Q: What chemical problem does this site on a bacterial CopC domain-containing protein pose for an antibody Fv?
The target is: MFNKTSIAAVTLIAATLGAGVAYAHPEFQSAEPAAGKSSAPPKQIRILFNESVIPQFSGIELKDQDGKAIATGKATTDPTNKKLMIVPLKDQLTPGDYRVEWHAVSDDTHKVKGSYTFGVAR
The starting design is: VH: QVQLQQSGPRLVRPSQTLSLTCAISGDSVSSSNIEWSWIRQSPSRGLEWLGRTDYSGDWWNEYAVSVKSRITVNPDTSRNQFTLQLNSVTPEDTALYYCARAVFAKLVYYFDYWGQGTLVTVSS VL: QSALTQPASVSGSPGQSITISCTGTSSDVGFWKFVTWYQQHPDKAPKVLLYYNKNRLSGVSSRFSGSKSGNTASLTISGLQAEDQADYHCSSEGVNGIWVFGGGTKLTVL

Modelled complex:
């Protein structure tokens, strides 16, 4: 006995796309090193967003506890996941707390910024 | 030395737009490492951050999820001020409204200067 | 329900120490890493006491101290005085540049 499932409740989607632009922008989901956690000294900063970002217009500024900027490499996205921004570090971080100030531009040209901190354990 | 002076109506009817202004002296609305926010306070919700504007290479905004569909915070560099517009107000928007400056120190921002507060009543 | 939870009230006698807690959820790790504490007397705007969990602002008495363990920050007031009677708020900045306040704690000096 072959039954066709009801799909009438699924067809509501198309009319809302024009009105939904208000929240179509990158949102921070997670990071490595993890936001709010301490870890061993990282070699790179990785940030996962809820949507694809344009690495050429996205990036980070890394600051130590004194507010001093720490040099980083250029932002890229993972070849298999355009939602994952990757920023290499030039030097090993010393133990302490660090602030990541990030900005991201999505494919639909919306821009957003935010920040988080992580620790480097001894 | 930094002073924030608020102005705007104290009574707003339901469904109208609440508009408040915060004039800045002793600093610039476009200063680096500074953020400009609207925060409200009510007995039922305590302090509630609403949104901000700030300049860092470009103008940036962020808003609280609870009001994001109804709020706009705009800088005005010519008058050295920033504004709040909150659309479609209801009686639940009745609160004491503050503007505030957040300054960056070490790894964080904190609100070091606040306006005098404006008690806004939303009622018929 | 706030992402930062404070007790509604605490009380103490002059000369005692009291502690006010501020607890964030583990799912919102950015909110609870850096806590700022504000004091607010009646009919006045909040005034910052501590930022970055424990750093006192210039001019704030050393009787005010802060700590953080896990997802709970604490404000401790030692040598309680009558003028400490006020509301106390904690706050934190989220990862998307949003701000959250705790519900506030009314301190009564008995």
């Amino acid at each position: 006995m072959f039954n066709k499932t009801s799909i009438a409740a699924v067809t509501l989607i198309a009319a809302t796309l024009g009105a939904g632009v208000a929240y179509a922008h990158p949102e921070f989901q997670s990071a490595e090193p993890a936001a709010g956690k301490s870890s061993a000294p990282p070699k790179q900063i990785r940030i996962l967003f809820n949507e694809s970002v344009i690495p050429q217009f996205s990036g980070i500024e890394l600051k130590d506890q004194d507010g001093k900027a720490i040099a980083t490499g250029k932002a890229t996205t993972d070849p298999t996941n355009k939602k994952l921004m990757i920023v290499p570090l030039k030097d090993q971080l010393t133990p302490g707390d660090y602030r990541v100030e990030w900005h991201a531009v999505s494919d639909d040209t919306h821009k957003v910024k935010g920040s988080y901190t992580f620790g480097v354990a001894r | 030395q930094v002073q924030l002076q608020q102005s705007g109506p104290r009574l707003v009817r339901p469904s109208q737009t609440l508009s408040l202004t915060c004039a800045i002296s002793g600093d610039s609305v476009s200063s680096s490492n500074i953020e400009w926010s609207w925060i409200r306070q009510s007995p039922s919700r305590g302090l509630e951050w609403l949104g901000r504007t700030d300049y860092s290479g470009d103008w940036w905004n962020e808003y609280a999820v609870s009001v994001k569909s109804r709020i706009t915070v705009n800088p005005d560099t010519s008058r050295n001020q920033f504004t709040l517009q909150l659309n479609s107000v209801t009686p639940e928007d009745t609160a004491l409204y503050y503007c505030a400056r957040a300054v960056f120190a070490k790894l964080v921002y904190y609100f070091d200067y606040w306006g005098q507060g404006t008690l806004v009543t939303v009622s018929s | 329900q706030s992402a930062l939870t404070q007790p509604a009230s605490v009380s103490g006698s002059p000369g005692q120490s009291i502690t006010i807690s501020c607890t964030g959820t583990s799912s919102d790790v950015g909110f609870w890493k850096f806590v700022t504490w504000y004091q607010q007397h009646p009919d006045k705007a909040p005034k910052v006491l501590l930022y970055y969990n424990k750093n006192r602002l210039s001019g704030v008495s050393s009787r005010f101290s802060g700590s953080k363990s896990g997802n709970t920050a604490s404000l401790t007031i030692s040598g309680l005085q009558a003028e400490d009677q006020a509301d106390y708020h904690c706050s934190s900045e989220g990862v998307n540049g949003i701000w959250v306040f705790g519900g506030g704690t009314k301190l009564t000096v008995l």

A: The site is a set of strands and loops where lysines and an arginine lie among acidic residues. Covering it means displacing water from charges of both signs, which is costly unless they find new partners. All structures and outcomes here come from computation, with nothing measured in a lab. Numbering is sequential along each chain.

Q: What does the first step, heavy-chain Tyr109Glu, do?

A: It is predicted to be very harmful. The tyrosine, in CDR-H3, lies against target Arg99. Glutamate could in principle pair with arginine, but no reliable pose emerges, suggesting that charge cannot replace the ring's packing.

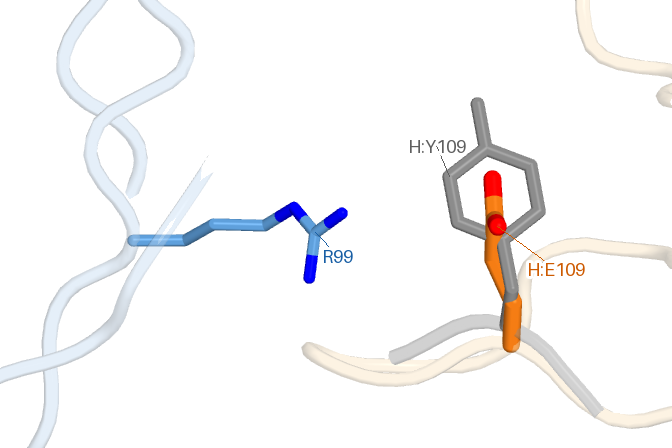
Heavy-chain Tyr109Glu beside target Arg99, with the old side chain gray, the new one orange and the target blue. These views use one predicted model apiece and draw its polar contacts as dashes; the text follows the consensus of the predictions, so the two can differ.

Q: What about heavy-chain Phe104Tyr/Leu107Lys with light-chain Tyr52Trp?

A: The calculation strongly disfavors them. Originally, both heavy-chain residues touch target Arg99, and the light-chain tyrosine hydrogen-bonds to target Asp97. Lysine near arginine may be repelled, but the variant's pose is too uncertain to assign blame.

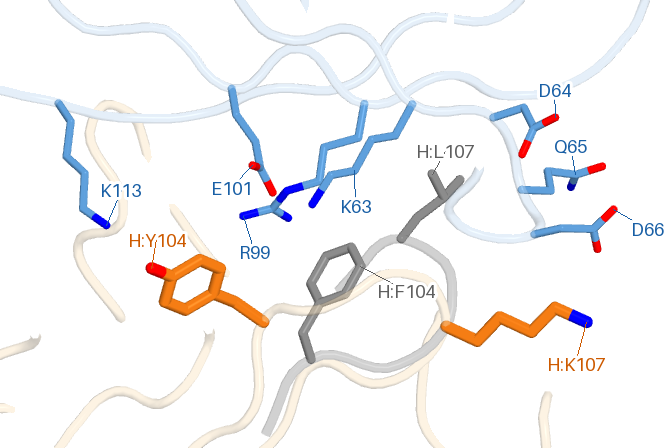
Heavy-chain Phe104Tyr/Leu107Lys overlaid on the earlier pose, near target Lys63, Gln65 and Arg99.

Q: And heavy-chain Leu107Ile alone?

A: It is predicted to be beneficial and becomes the running best. Isoleucine keeps leucine's contacts with target Gln65, Asp97, Tyr98 and Arg99, including the backbone hydrogen bond to Arg99, and adds Asp64. The pose shifts, with heavy-chain Lys106 gaining a salt bridge to target Asp66 and light-chain Asn96 a backbone bond to target Ser115. Branching nearer the backbone may fit better here.

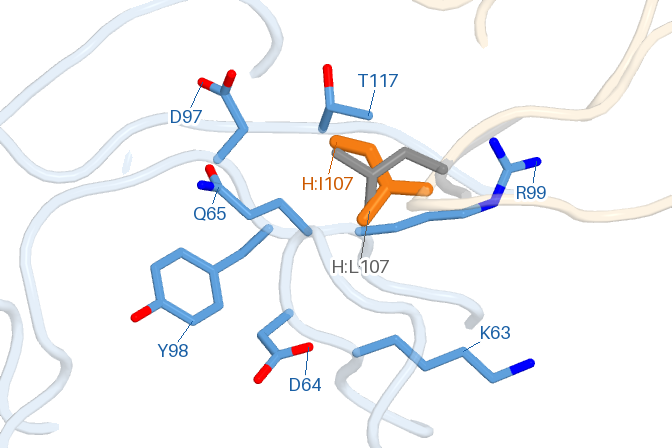
Heavy-chain Leu107Ile among target Asp64, Gln65, Asp97, Tyr98 and Arg99.

Q: On that design, how does heavy-chain Trp60Glu with light-chain Phe34Ser/Asn96Tyr fare?

A: It is predicted to destabilize the complex greatly. Glutamate pairs with target Lys113 but gives up tryptophan's contact with Lys111 and Val112. Serine loses phenylalanine's packing against target Asp97 and Thr117, while tyrosine trades target Gly114 and Ser115 for Phe28, Trp102 and Val112. Salt bridges to target Asp66 and Asp97 also disappear, so the combined losses probably outweigh the gains.

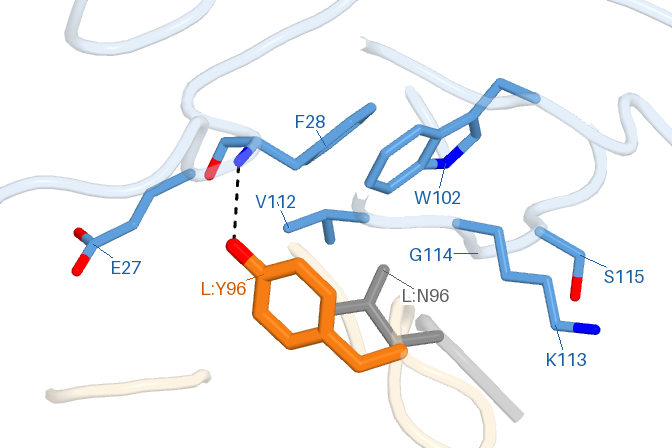
Light-chain Asn96Tyr near target Phe28, Trp102, Val112 and Ser115.

Q: What happens with heavy-chain Phe104Trp?

A: It is predicted to be deleterious. Either ring rests against target Lys63 and Arg99, so the extra bulk finds no new partner. It may disturb CDR-H3, since heavy-chain Lys106 loses its salt bridge.

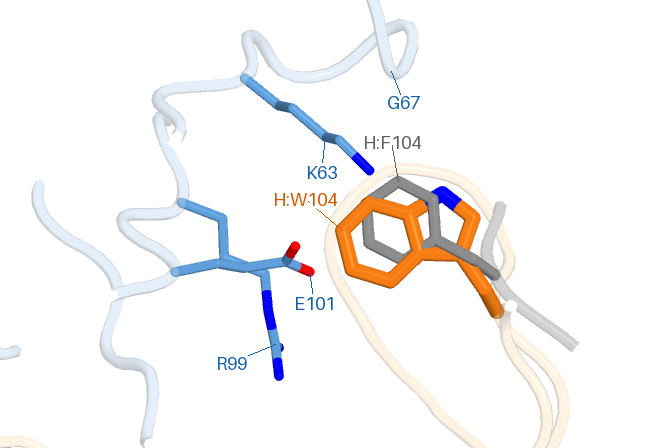
Heavy-chain Phe104Trp beside target Lys63 and Arg99.

Q: And heavy-chain Ile107Phe?

A: The calculation disfavors it. The ring additionally reaches target Thr117, but the backbone bond to target Arg99 is lost, as are the links from light-chain Tyr52 to target Asp97 and heavy-chain Lys106 to target Asp66. Phenylalanine seems too bulky to preserve the surrounding polar contacts.

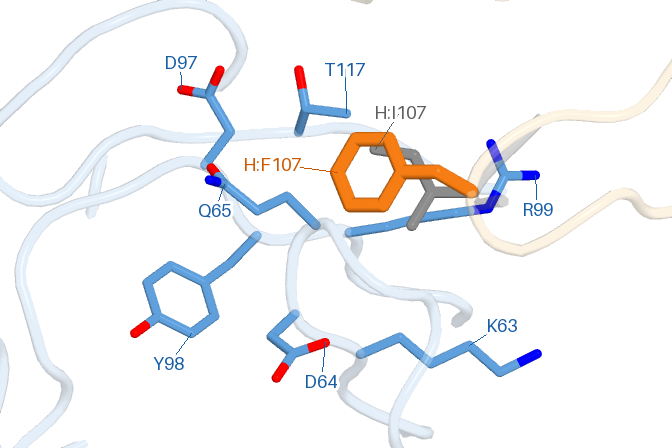
Heavy-chain Ile107Phe near target Asp97, Arg99 and Thr117, with the old binder overlaid on the new pose.

Q: How about heavy-chain Trp60Met?

A: This CDR-H2 mutation is predicted to be harmful. Methionine still touches target Val112 and Lys113 but no longer Lys111, and the heavy-chain Lys106 salt bridge goes. Whether either loss causes the decline is unclear.

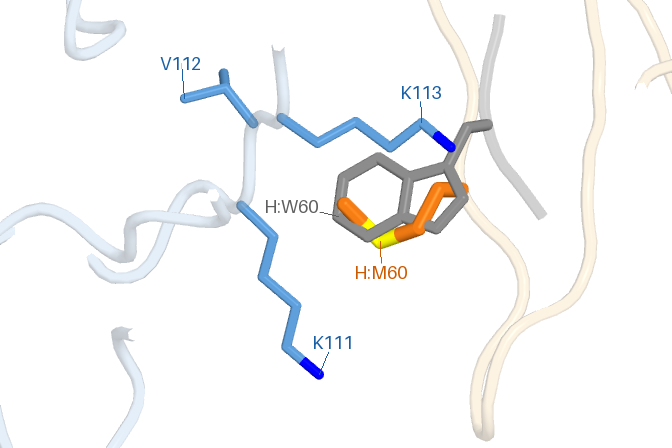
Heavy-chain Trp60Met alongside target Lys111, Val112 and Lys113.

Q: What does light-chain Glu93Tyr do?

A: It is predicted to be highly deleterious. The glutamate, in CDR-L3, forms a salt bridge with target Arg99, and with tyrosine the binder cannot be placed reliably. An arginine covered by the binder plausibly needs that countercharge.

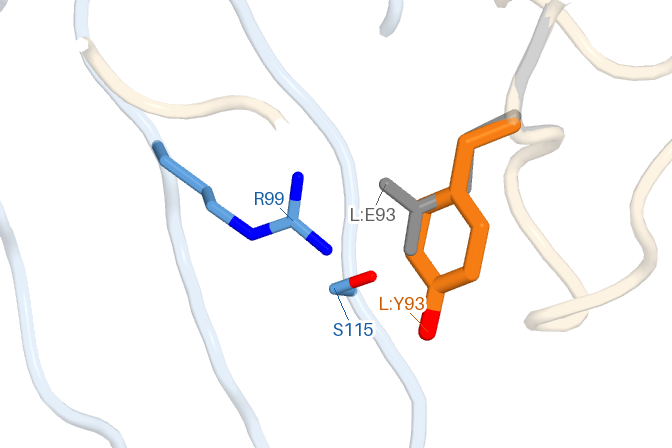
Light-chain Glu93Tyr superimposed on the earlier pose, near target Arg99 and Ser115.

Q: What about heavy-chain Ser56Asp/Phe104Leu with light-chain Lys33Arg?

A: This step is predicted to stabilize the complex, and all three mutations join the running best. Aspartate forms a salt bridge with target Lys113, which serine only grazes. Arginine keeps lysine's pairing with target Asp97 and hydrogen-bonds to the backbone of target Gly36. Leucine gives up the ring's packing and just brushes target Lys63 and Glu101, and the heavy-chain Lys106 bridge is lost. The new polar contacts may compensate, but no mutation can be credited separately.

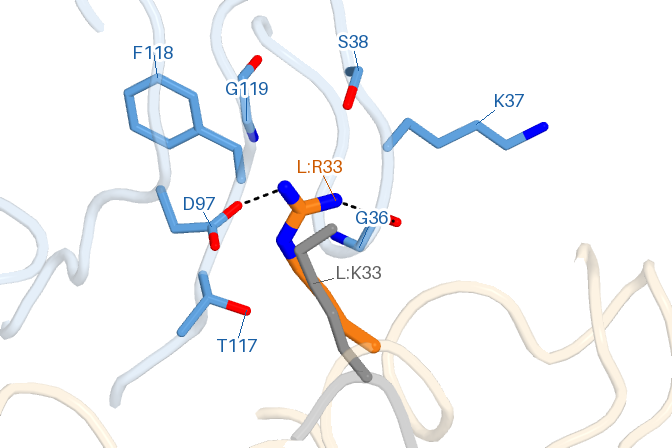
Light-chain Lys33Arg near target Gly36, Asp97 and Phe118.

Q: From there, what does heavy-chain Asp54Tyr/Trp60Gly/Lys106Arg bring?

A: It is disfavored by the calculation. Arginine pairs with target Asp66 and bonds to the Gln65 backbone, both of which lysine only skims. However, tyrosine replaces a salt bridge to target Lys113 with packing, and glycine loses tryptophan's contact with that strand. The CDR-H2 losses may dominate.

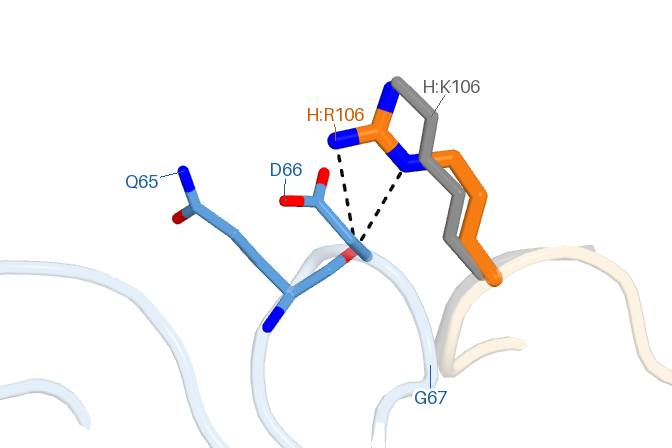
Heavy-chain Lys106Arg beside target Gln65, Asp66 and Gly67.

Q: And heavy-chain Asp56Trp/Lys106Gln/Tyr109Gln?

A: It is predicted to be very harmful. Tryptophan lies against target Glu61, His103 and Lys113 but removes a salt bridge, and the shifted pose puts heavy-chain Arg52 near the like charge of that lysine. Heavy-chain Gln106 bonds to the target Gln65 backbone, while heavy-chain Gln109 scarcely reaches target Arg99. Poorer charge matching and the missing tyrosine ring could both contribute.

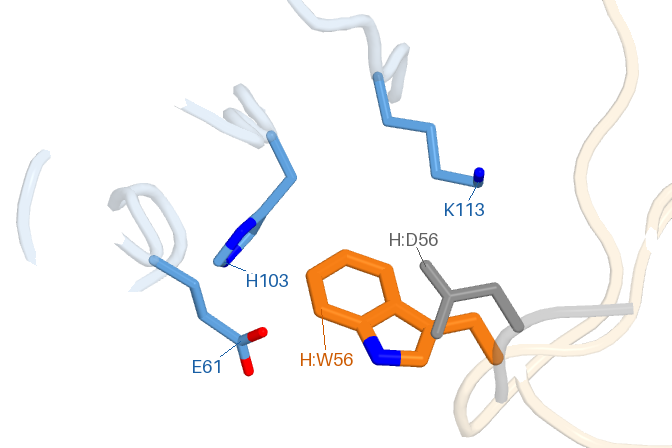
Heavy-chain Asp56Trp among target Glu61, His103 and Lys113.

Q: What does adding a hydroxyl through light-chain Phe34Tyr do?

A: It is predicted to destabilize the complex. The ring still meets target Asp97 and Thr117 and gains a hydrogen bond to Asp97, but the pose moves and light-chain Asn96 leaves target Gly114. The new bond may not repay the rearrangement.

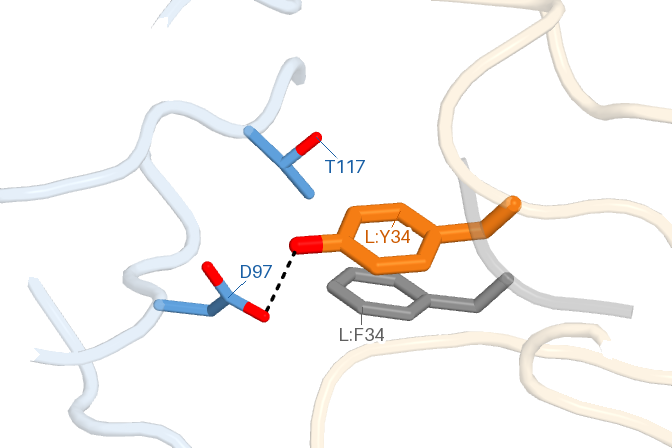
Light-chain Phe34Tyr beside target Asp97 and Thr117.

Q: How does heavy-chain Leu104His fare?

A: It is predicted to be deleterious. Faint contact with target Lys63 and Glu101 becomes faint contact with Arg99, which explains little. The cost may lie with light-chain Asn96, which loses its contact with target Gly114 and its backbone pairing with Ser115.

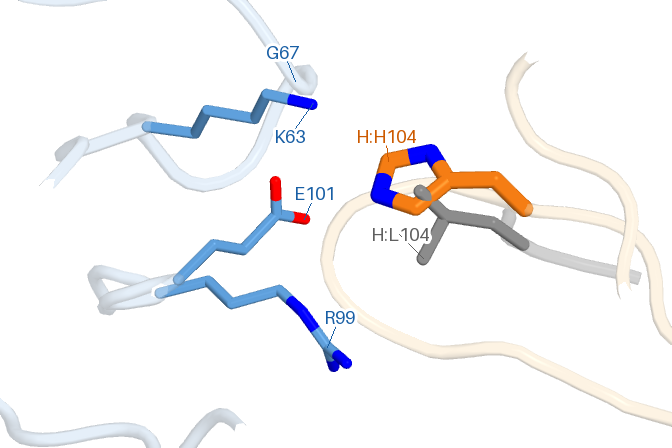
Heavy-chain Leu104His near target Lys63, Arg99 and Glu101.

Q: And heavy-chain Leu104Val?

A: It is predicted to be neutral, so leucine stays. Valine makes no lasting target contact, but leucine has little to lose. As the pose shifts, heavy-chain Lys106 regains its salt bridge and light-chain Asn96 leaves target Gly114, changes that may offset each other.

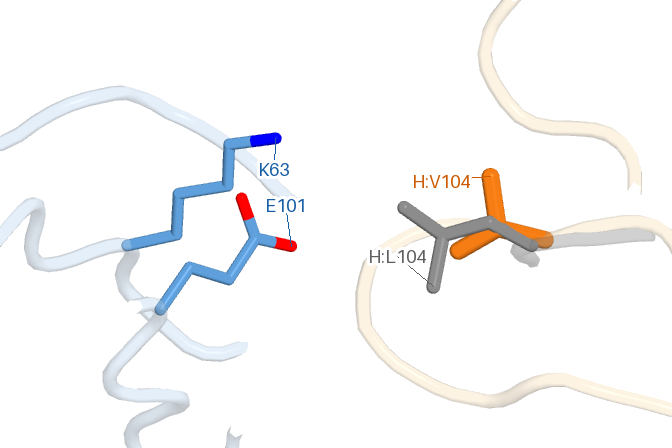
Heavy-chain Leu104Val with target Lys63 and Glu101.

Q: What about heavy-chain Trp60Gln?

A: It is predicted to be harmless, though the running best keeps tryptophan. Glutamine retains target Lys113 but loses Lys111 and Val112, while light-chain Arg33 gains a hydrogen bond to target Ser38 in a shifted pose. Tryptophan thus seems replaceable here. The contrast with methionine could reflect either glutamine's polarity or the different parent design.

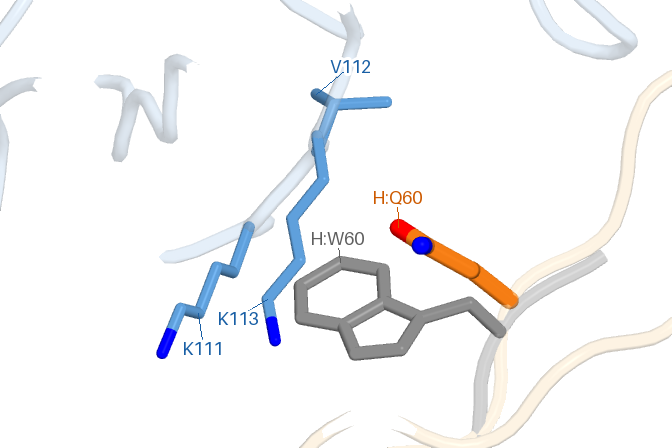
Heavy-chain Trp60Gln alongside target Lys111, Val112 and Lys113.

Q: What happens with heavy-chain Glu35Tyr?

A: It is predicted to be helpful and enters the running best. The glutamate, in CDR-H1, has no consistent target contact, and tyrosine only brushes target Arg99 and Lys113. Such light contacts do not explain the gain, though removing an unpaired charge near the interface might.

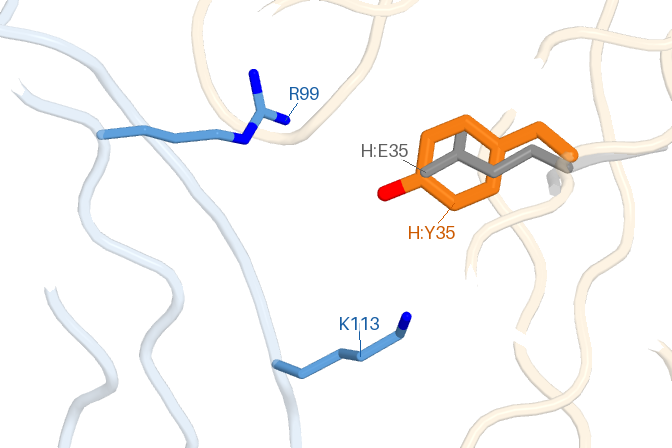
Heavy-chain Glu35Tyr near target Arg99 and Lys113.

Q: And light-chain Trp32Tyr?

A: It is predicted to be neutral and is not carried forward. Neither ring engages the target persistently, and light-chain Asn96 loses a hydrogen bond to the target Ser115 backbone at no apparent cost.

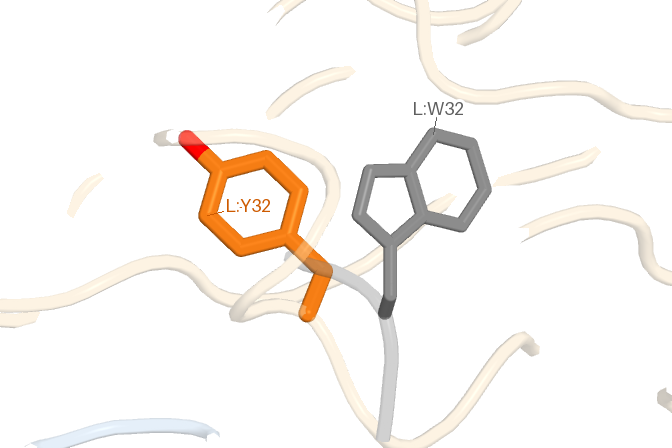
Light-chain Trp32Tyr, with no target residue near enough to draw.

Q: Which design is best overall?

A: The one carrying heavy-chain Glu35Tyr/Ser56Asp/Phe104Leu/Leu107Ile and light-chain Lys33Arg. The calculation strongly favors it over the start and models its interface with confidence.
Its sequence is: VH: QVQLQQSGPRLVRPSQTLSLTCAISGDSVSSSNIYWSWIRQSPSRGLEWLGRTDYDGDWWNEYAVSVKSRITVNPDTSRNQFTLQLNSVTPEDTALYYCARAVLAKIVYYFDYWGQGTLVTVSS VL: QSALTQPASVSGSPGQSITISCTGTSSDVGFWRFVTWYQQHPDKAPKVLLYYNKNRLSGVSSRFSGSKSGNTASLTISGLQAEDQADYHCSSEGVNGIWVFGGGTKLTVL

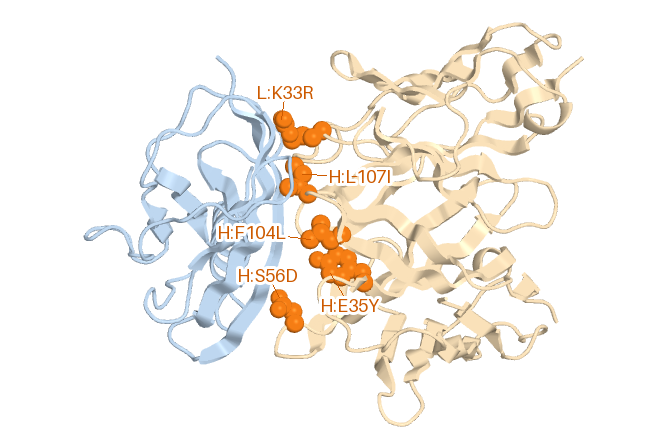
The whole final complex, with the target pale blue, the binder pale orange and side chains that differ from the start as orange spheres.

Q: So what does this target want from a binder?

A: The predictions favor matched charges supported by close packing. Around target Arg99, that means an acid at light-chain 93, an aromatic ring at heavy-chain 109, and isoleucine at heavy-chain 107 with its backbone bond intact. Aspartates at heavy-chain 54, 56 and 58 meet target Lys113 and Lys111, beside tryptophan or glutamine at heavy-chain 60. Target Asp97 is served by a positive side chain at light-chain 33, with light-chain Phe34 and Tyr52, while light-chain Asn96 pairs with the target Ser115 backbone. Tyrosine is favored at heavy-chain 35, and leucine or valine suffices at heavy-chain 104.

The predictions argue against removing the paired acids, putting tryptophan or histidine at heavy-chain 104, or placing phenylalanine at heavy-chain 107. They also caution against adding a contact at the expense of its neighbors, as tyrosine at light-chain 34 appears to do.